# Minibinder mutants against a VanZ-like protein

The target is a VanZ-like domain-containing protein from Paenibacillaceae.

Target sequence: MKQTNHSPRSWWRWLPALLWMGVIFWLSSRTGDQLGGIMPWFQKLLPFMQSFDWGHFVAYFILAFLLAYGFGARALRWRVRLLVVLLCVLYGVSDEYHQSFVDGRTPDANDIRNDGIGALLAMLALSVPMIRRRWTRFGR

Starting binder sequence: SLEALEETLKILEDDQADDQKPPLDAADVVIGILSSLGLLGPEGKEAVRGVVHLMVALSREANAPQIEEVKEEVEEAKAEEAAASQ

Predicted structure:
């Protein structure tokens, strides 16, 4: 259960992001009727969420922070934060492509826009000095 | 963890020293890719430029104080290590 102090540790940093990407994929595999059935449970946990349009924003806000965790202290560089946003948008594009195969779902460029806005806001928050200080200690 | 502190200092100094390139050249690459995918119109391009500009400005404002904080931590760690060696 305890980690060693070497190379496997850097791979471990990426696991939360990969798991969350799987959750996003699973949610995007649900038909519109299936999402309607689970929306009340999401609203119980996240009361501000009125529709799955907000879900794209929240999901990619979280994904951006998890990808930044994989980069560690390197995310303090603004160029790396832009890379994180790009990675989130590219994953969102692939997710919309996947949705073209799901009954009751249609690809929507507005969803990708919400994905990007969520990721950008997360990386803008990471630019705030108080959060940056915590990140330098957390990312070590 | 002197090594971790020195790595953090190097990363912050690299971010500060990136003054040889226009601040938005990386943003232009991202905007170009998104436009090629059909995801951005003209208003979207300007919005992304604005957010990137703000993010860069916040980073520049925060870098100097944070570099000084980490330098102090590096010097403290070096002093502790030297004291432990004697």
């Amino acid at each position: 259960m305890k980690q060693t102090n070497h190379s496997p540790r850097s791979w471990w940093r990426w696991l939360p992001a990969l798991l969350w990407m799987g959750v996003i994929f699973w949610l995007s595999s649900r038909t519109g009727d299936q999402l309607g059935g689970i929306m009340p449970w999401f609203q119980k946990l996240l009361p501000f969420m009125q529709s799955f349009d907000w879900g794209h924003f929240v999901a990619y806000f979280i994904l951006a922070f998890l990808l930044a965790y994989g980069f560690g202290a390197r995310a303090l560089r603004w160029r790396v934060r832009l890379l994180v946003v790009l990675l989130c948008v590219l994953y969102g594009v692939s997710d919309e492509y996947h949705q073209s195969f799901v009954d009751g779902r249609t690809p929507d460029a507005n969803d990708i826009r919400n994905d990007g806005i969520g990721a950008l806001l997360a990386m803008l928050a990471l630019s705030v000095p108080m959060i940056r200080r915590r990140w330098t200690r957390f990312g070590r | 963890s002197l090594e971790a502190l020195e790595e953090t200092l190097k990363i912050l100094e690299d971010d500060q020293a990136d003054d040889q390139k226009p601040p938005l050249d990386a943003a232009d690459v991202v905007i170009g890719i998104l436009s090629s995918l059909g995801l951005l119109g003209p208003e979207g391009k300007e919005a992304v430029r604005g957010v990137v500009h703000l993010m860069v400005a916040l980073s520049r404002e925060a870098n100097a104080p944070q570099i000084e904080e980490v330098k102090e931590e590096v010097e403290e760690a070096k002093a502790e290590e030297a004291a432990a060696s004697q």

Every structure here, and every gain, loss or tie, is a computed estimate rather than a measurement.

## Binder helices 1 and 3 and the loops

Mutant 1, K21A, ranks about the same as the starting binder, which remains the baseline. Removing this loop lysine's positive charge leaves the binder as it began, without a reliable placement on the target, so there are no contacts to compare.

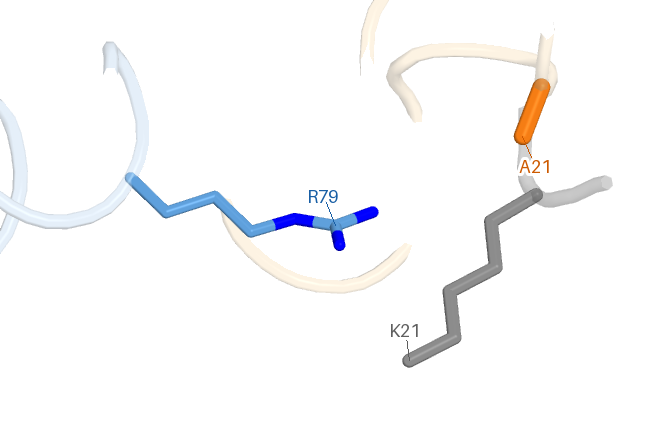
Binder K21A near target R79, with the old side chain in gray, the new one in orange and the target residue in blue. Each close-up shows one of several predicted models, with close polar atoms joined by dashes; only those that persist from model to model count as bonds in the text.

Mutant 2, I11D/D18E/L39W, is a poorer predicted binder and is dropped. In helix 1 it trades a hydrophobic side chain for an acid and lengthens another acid, while a loop gains a bulky ring. Neither version docks convincingly, so contacts cannot say which mutation is responsible.

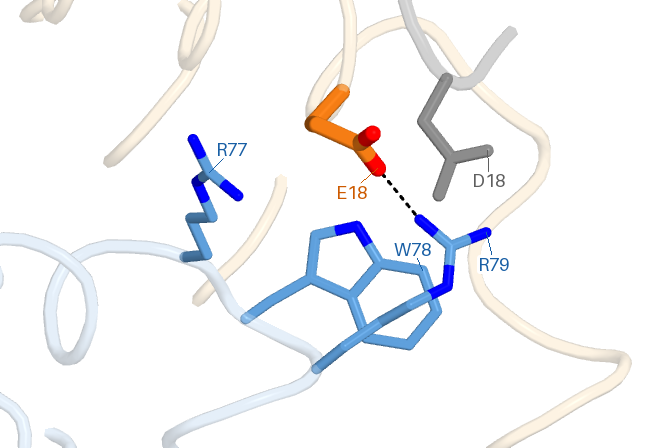
Binder D18E beside target R77, W78 and R79.

With mutant 3, D14G/L54G, predicted affinity is essentially unchanged, and the baseline stays. Glycine removes a side chain from each of helices 1 and 3 and generally loosens helices. Since both placements are uncertain, the tie says little about either position.

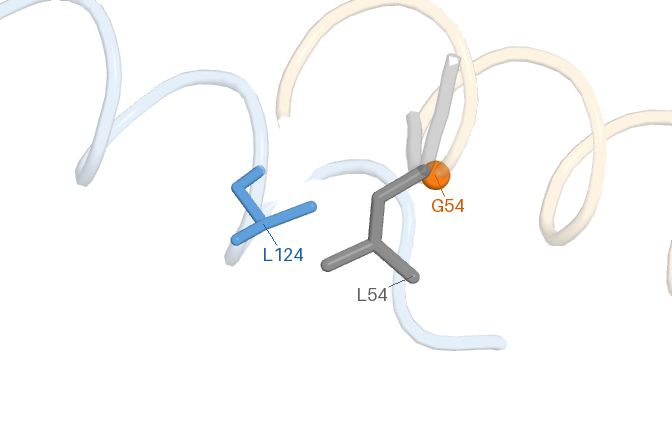
Binder L54G near target L124.

Mutant 4, L12S/N63D, ranks worse and is set aside. Helix 1 exchanges a leucine for a small polar residue, and helix 3 exchanges an amide for an acid. There is still no dependable pose to explain the result.

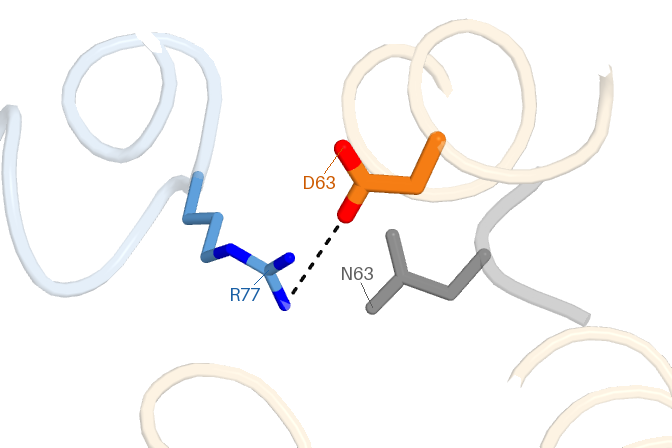
Binder N63D near target R77, with the old binder laid onto the new pose.

Mutant 5, V51A/S59N, is a better predicted binder and becomes the baseline. The binder now has a defined pose, with both mutated helix 3 positions facing the target. A51 makes a hydrophobic contact with target L120, while N59 rests against target W78 and hydrogen-bonds to target R81 and R132. The smaller alanine may let the helix sit closer, and an amide oxygen can accept hydrogen bonds from arginine, but this mutant cannot separate the two effects.

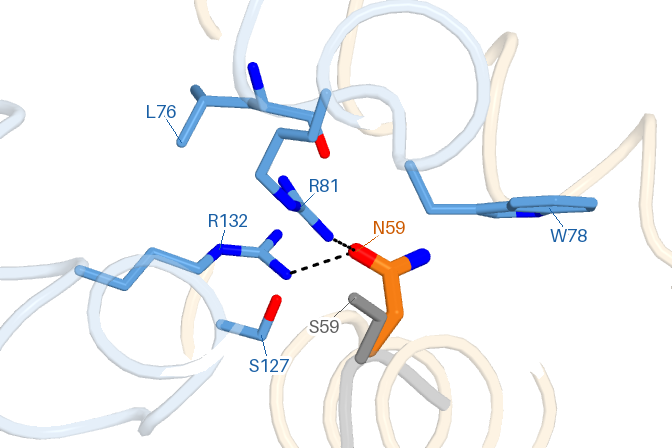
Binder S59N among target L76, W78, R81, S127 and R132.

## Around target W78 and R132

In mutant 6, D19A, the modelled interaction gets stronger, and the mutation is carried forward. D19 in helix 1 has no consistent target partner, and A19 only grazes target W78. Next door, binder D18 gives up a salt bridge to target R77 and gains a hydrogen bond to W78. Binder M55 shifts from W78 to target R81, and binder L34 loses contact with target V89. Removing an unpaired charge from an acidic stretch plausibly helps it settle around the tryptophan.

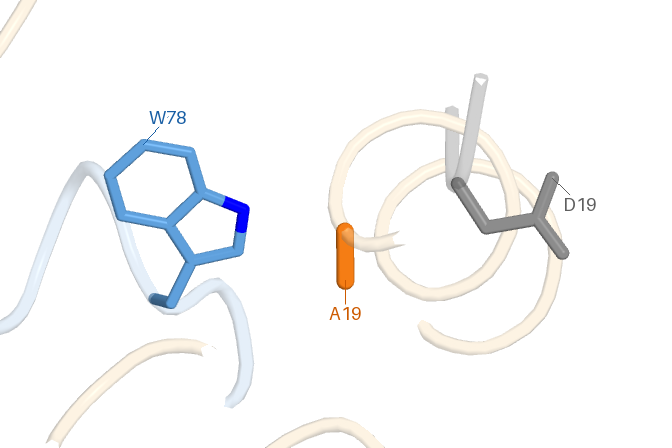
Binder D19A beside target W78.

Mutant 7, D15G/V56F/L58S, is expected to be a far weaker binder and is discarded. In the baseline, D15 in helix 1 lies against target R77 and hydrogen-bonds to the backbone of target W78. On helix 3, V56 touches W78 and L58 brushes target L124 and S127. The mutant has no reliable placement at all. A lost hydrogen bond, a phenylalanine crowding the tryptophan or a polar serine beside a leucine could each contribute.

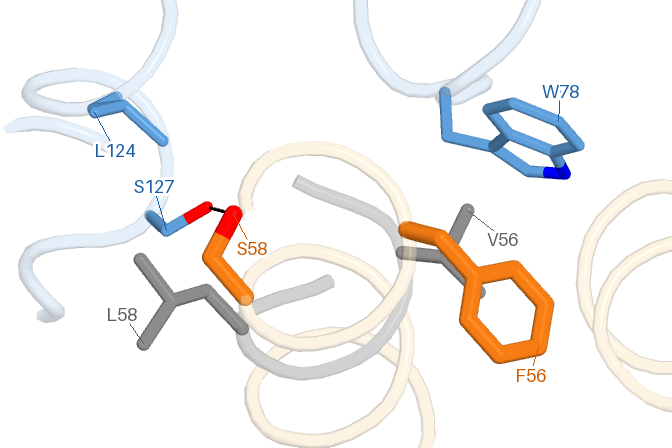
Binder L58S and V56F with target W78, L124 and S127.

Predicted affinity decreases with mutant 8, N63W, so the asparagine stays. N63 in helix 3 hydrogen-bonds to target R132, whereas W63 makes only glancing contact, probably because the bulky indole lacks an oxygen to accept that bond. The interface also rearranges. Binder D18 returns from its hydrogen bond with target W78 to a salt bridge with target R77, and binder M55 and N59 lose contact with target R81 and W78, respectively. New contacts from binder D15 to target R132 and binder L34 to target V89 do not compensate.

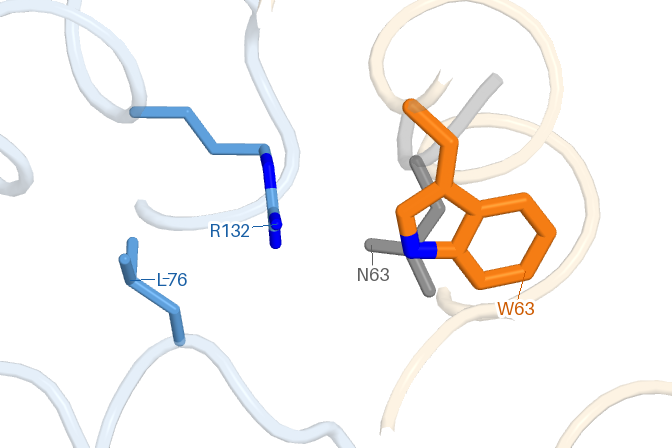
Binder N63W near target L76 and R132.

Mutant 9, P23A, ranks far worse and is not kept. Both residues touch target W78 from the loop between helices 1 and 2, so that contact alone does not explain the drop. Nearby, binder D25 loses its salt bridge to target R79, binder A26 leaves W78, and binder D18 again switches from W78 to target R77. Binder D15 gains a hydrogen bond to W78, and binder A4 reaches target R140. Proline restricts the backbone, and the likely inference is that it holds this turn in a shape that presents its neighbours to the target.

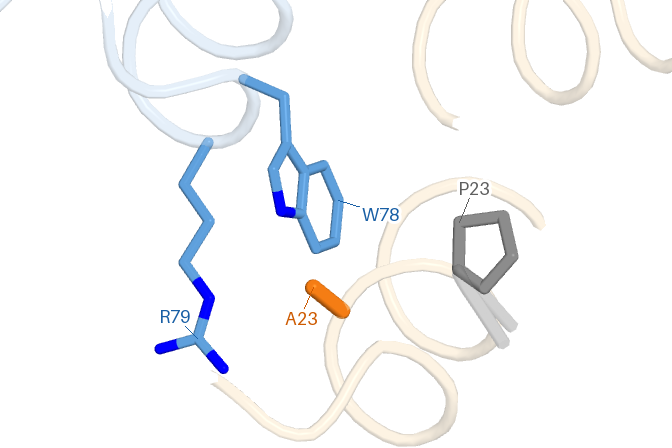
Binder P23A near target W78 and R79, with the old binder laid onto the new pose.

Mutant 10, N59S, restores the starting serine and is expected to be a stronger binder, making it the baseline. S59 keeps the contact with target W78 and the hydrogen bond to target R81, but has no bond to target R132. Binder M55 regains contact with W78. A compact hydroxyl may simply fit this space better. The result also suggests that V51A drives the gain in mutant 5, although D19A has since changed the background.

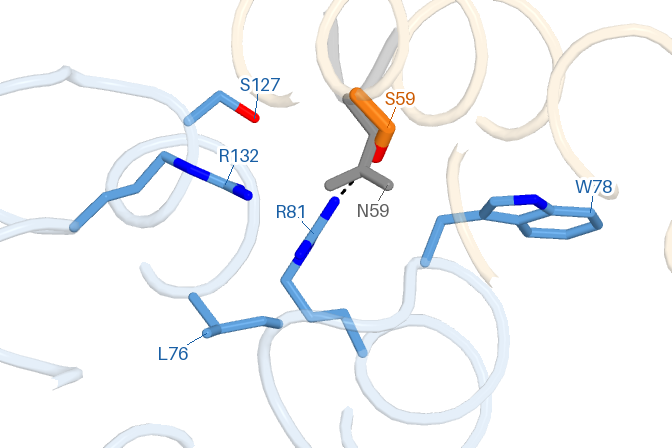
Binder N59S among target L76, W78, R81, S127 and R132.

## Target L76 and the stretch from L124 to T136

For mutant 11, L12I/L24D/Q66H, predicted affinity increases, and all three mutations join the baseline. I12 in helix 1 preserves the hydrophobic contact with target L76, and position 24 in helix 2 has no lasting target contact either way. H66 in helix 3 keeps glutamine's contact and hydrogen bond with target R132 and also reaches target R133 and T136. Binder L58 replaces L54 against target L124, while binder I11 and M55 lose contact with target R74 and W78, respectively. The flat histidine ring covering more surface is a reasonable explanation, but no mutant tests it alone.

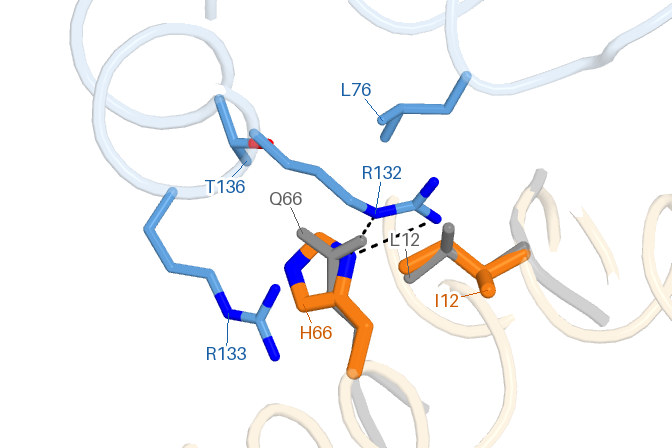
Binder Q66H and L12I with target L76, R132, R133 and T136.

Mutant 12, E3Y/L58A, ranks level with the baseline and is not adopted. Neither residue at position 3, in helix 1, engages the target steadily. In helix 3, L58 lies against target L124, while A58 only skims L124 and S127. Binder M55 also loses L124, but binder L54 gains it, which may offset the missing hydrophobic surface.

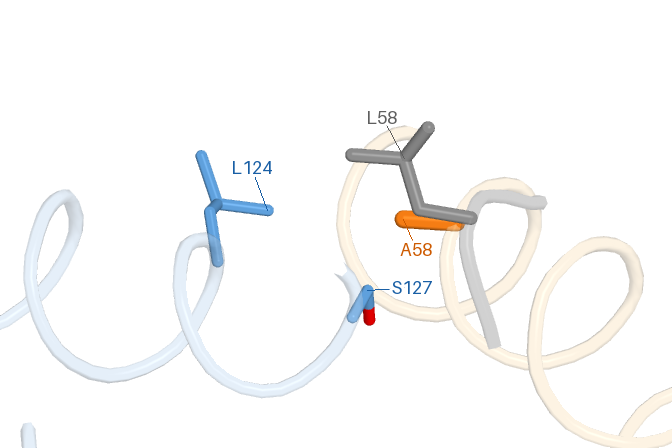
Binder L58A beside target L124 and S127.

## Binder helix 1 and the start of helix 2

Mutant 13, A17K, leaves the modelled interaction about as strong as before, so A17 stays. Neither side chain finds a regular target partner from this helix 1 position, which probably explains why the charge is tolerated. A salt bridge appears between binder E73 and target R140 without evident benefit.

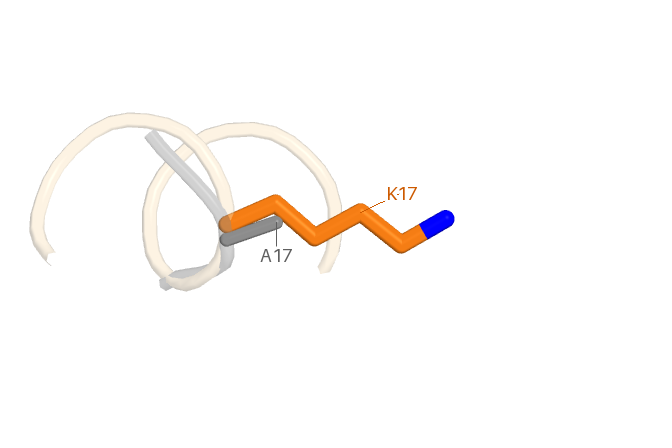
Binder A17K, with no target residue close enough to be drawn.

Mutant 14, D18E, is a comparable predicted binder, and the baseline holds. D18 touches target W78 and R79, hydrogen-bonding to the first and forming a salt bridge with the second. The longer E18 retains only the salt bridge. The charge pairing may therefore be enough, and the W78 hydrogen bond that tracks earlier outcomes looks more like a sign of a favorable pose than a requirement.

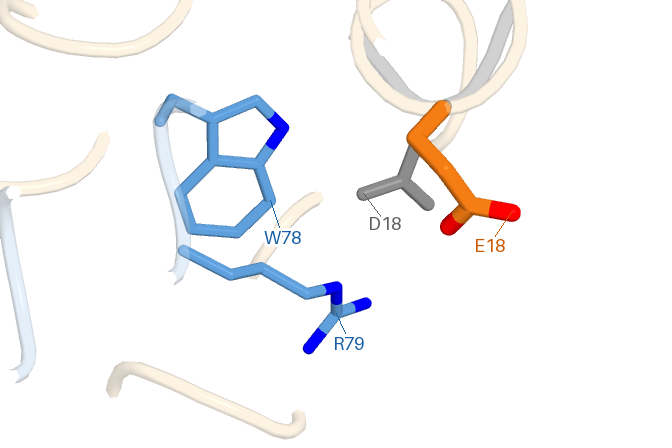
Binder D18E beside target W78 and R79.

With mutant 15, A4D/K10E, predicted affinity holds steady, and neither mutation is kept. Position 4 only brushes target R140 as either alanine or aspartate, and position 10 has no stable target contact. Making helix 1 more negative apparently adds little when the new acids do not pair with the target's arginines.

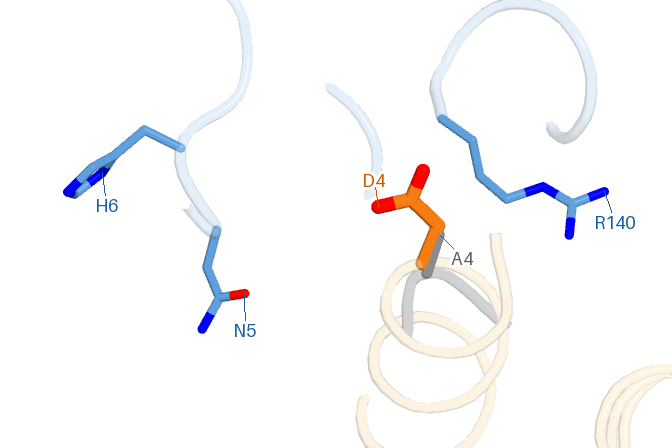
Binder A4D near target N5, H6 and R140.

In mutant 16, D15A/A26L, the modelled interaction gets much weaker, and the baseline is retained. A15 still touches target R77 but loses aspartate's contact with target W78 and the hydrogen bond to its backbone. In helix 2, A26 touches only W78, whereas L26 also reaches target R79 and L82. The salt bridges from binder D14 to R77 and binder D25 to R79 disappear, binder D18 swaps its W78 hydrogen bond for a salt bridge to R77, and binder L54 gains target L124. The missing carboxylate, a leucine wedging the surfaces apart, or both could be responsible.

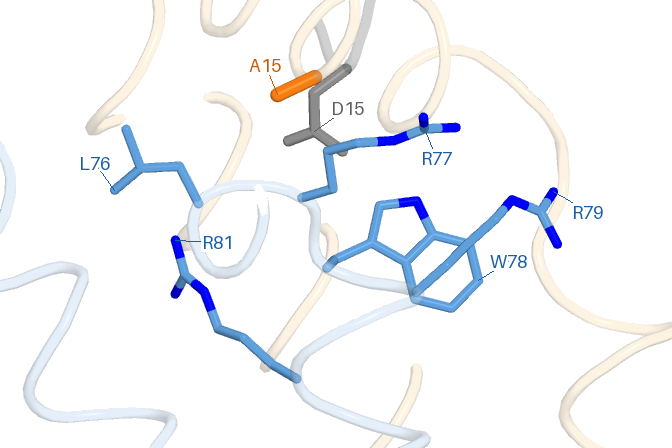
Binder D15A among target L76, R77, W78, R79 and R81.

## The whole interface

The best design is mutant 11, which ranks far better than the start and has a confidently predicted interface. It carries L12I/D19A/L24D/V51A/Q66H, with position 59 back at serine.

Final binder sequence: SLEALEETLKIIEDDQADAQKPPDDAADVVIGILSSLGLLGPEGKEAVRGAVHLMVALSREANAPHIEEVKEEVEEAKAEEAAASQ

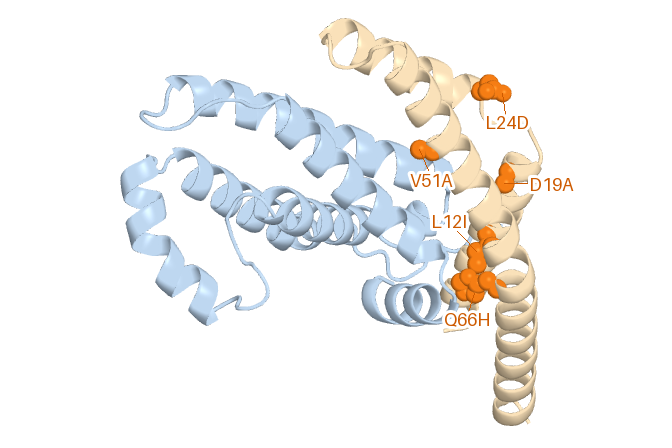
The final complex, with the target in pale blue, the binder in pale orange and side chains that differ from the start as orange spheres.

The predictions favor a close fit around target W78, supplied by binder P23, A26 and V56, with D15 bonding to the target backbone. Proline at 23 has the clearest support, since replacing it alone causes a large loss. Removing D15 while enlarging position 26 or 56 also accompanies large losses, though the individual effects are unresolved.

They also favor acids placed where they can pair with arginines: binder D14 with target R77, binder D18 and D25 with target R79, and binder E69 with target R133. Position 18 accepts either acid, while alanine is preferred to an unpaired aspartate at 19. Along helix 3, serine at 59 suits target R81, asparagine at 63 bonds to target R132 where tryptophan cannot, and histidine at 66 extends the contact to target R133 and T136.

Hydrophobic side chains cover much of the rest. Binder I12 meets target L76, binder V30, V52 and M55 gather at target L82, and binder I33 and L39 meet target L86 and I112. A small residue appears preferable at 51, while 58 tolerates alanine. The predictions give no reason to add charge at 4, 10 or 17, and they argue against loosening the turn at 23 or crowding the tryptophan.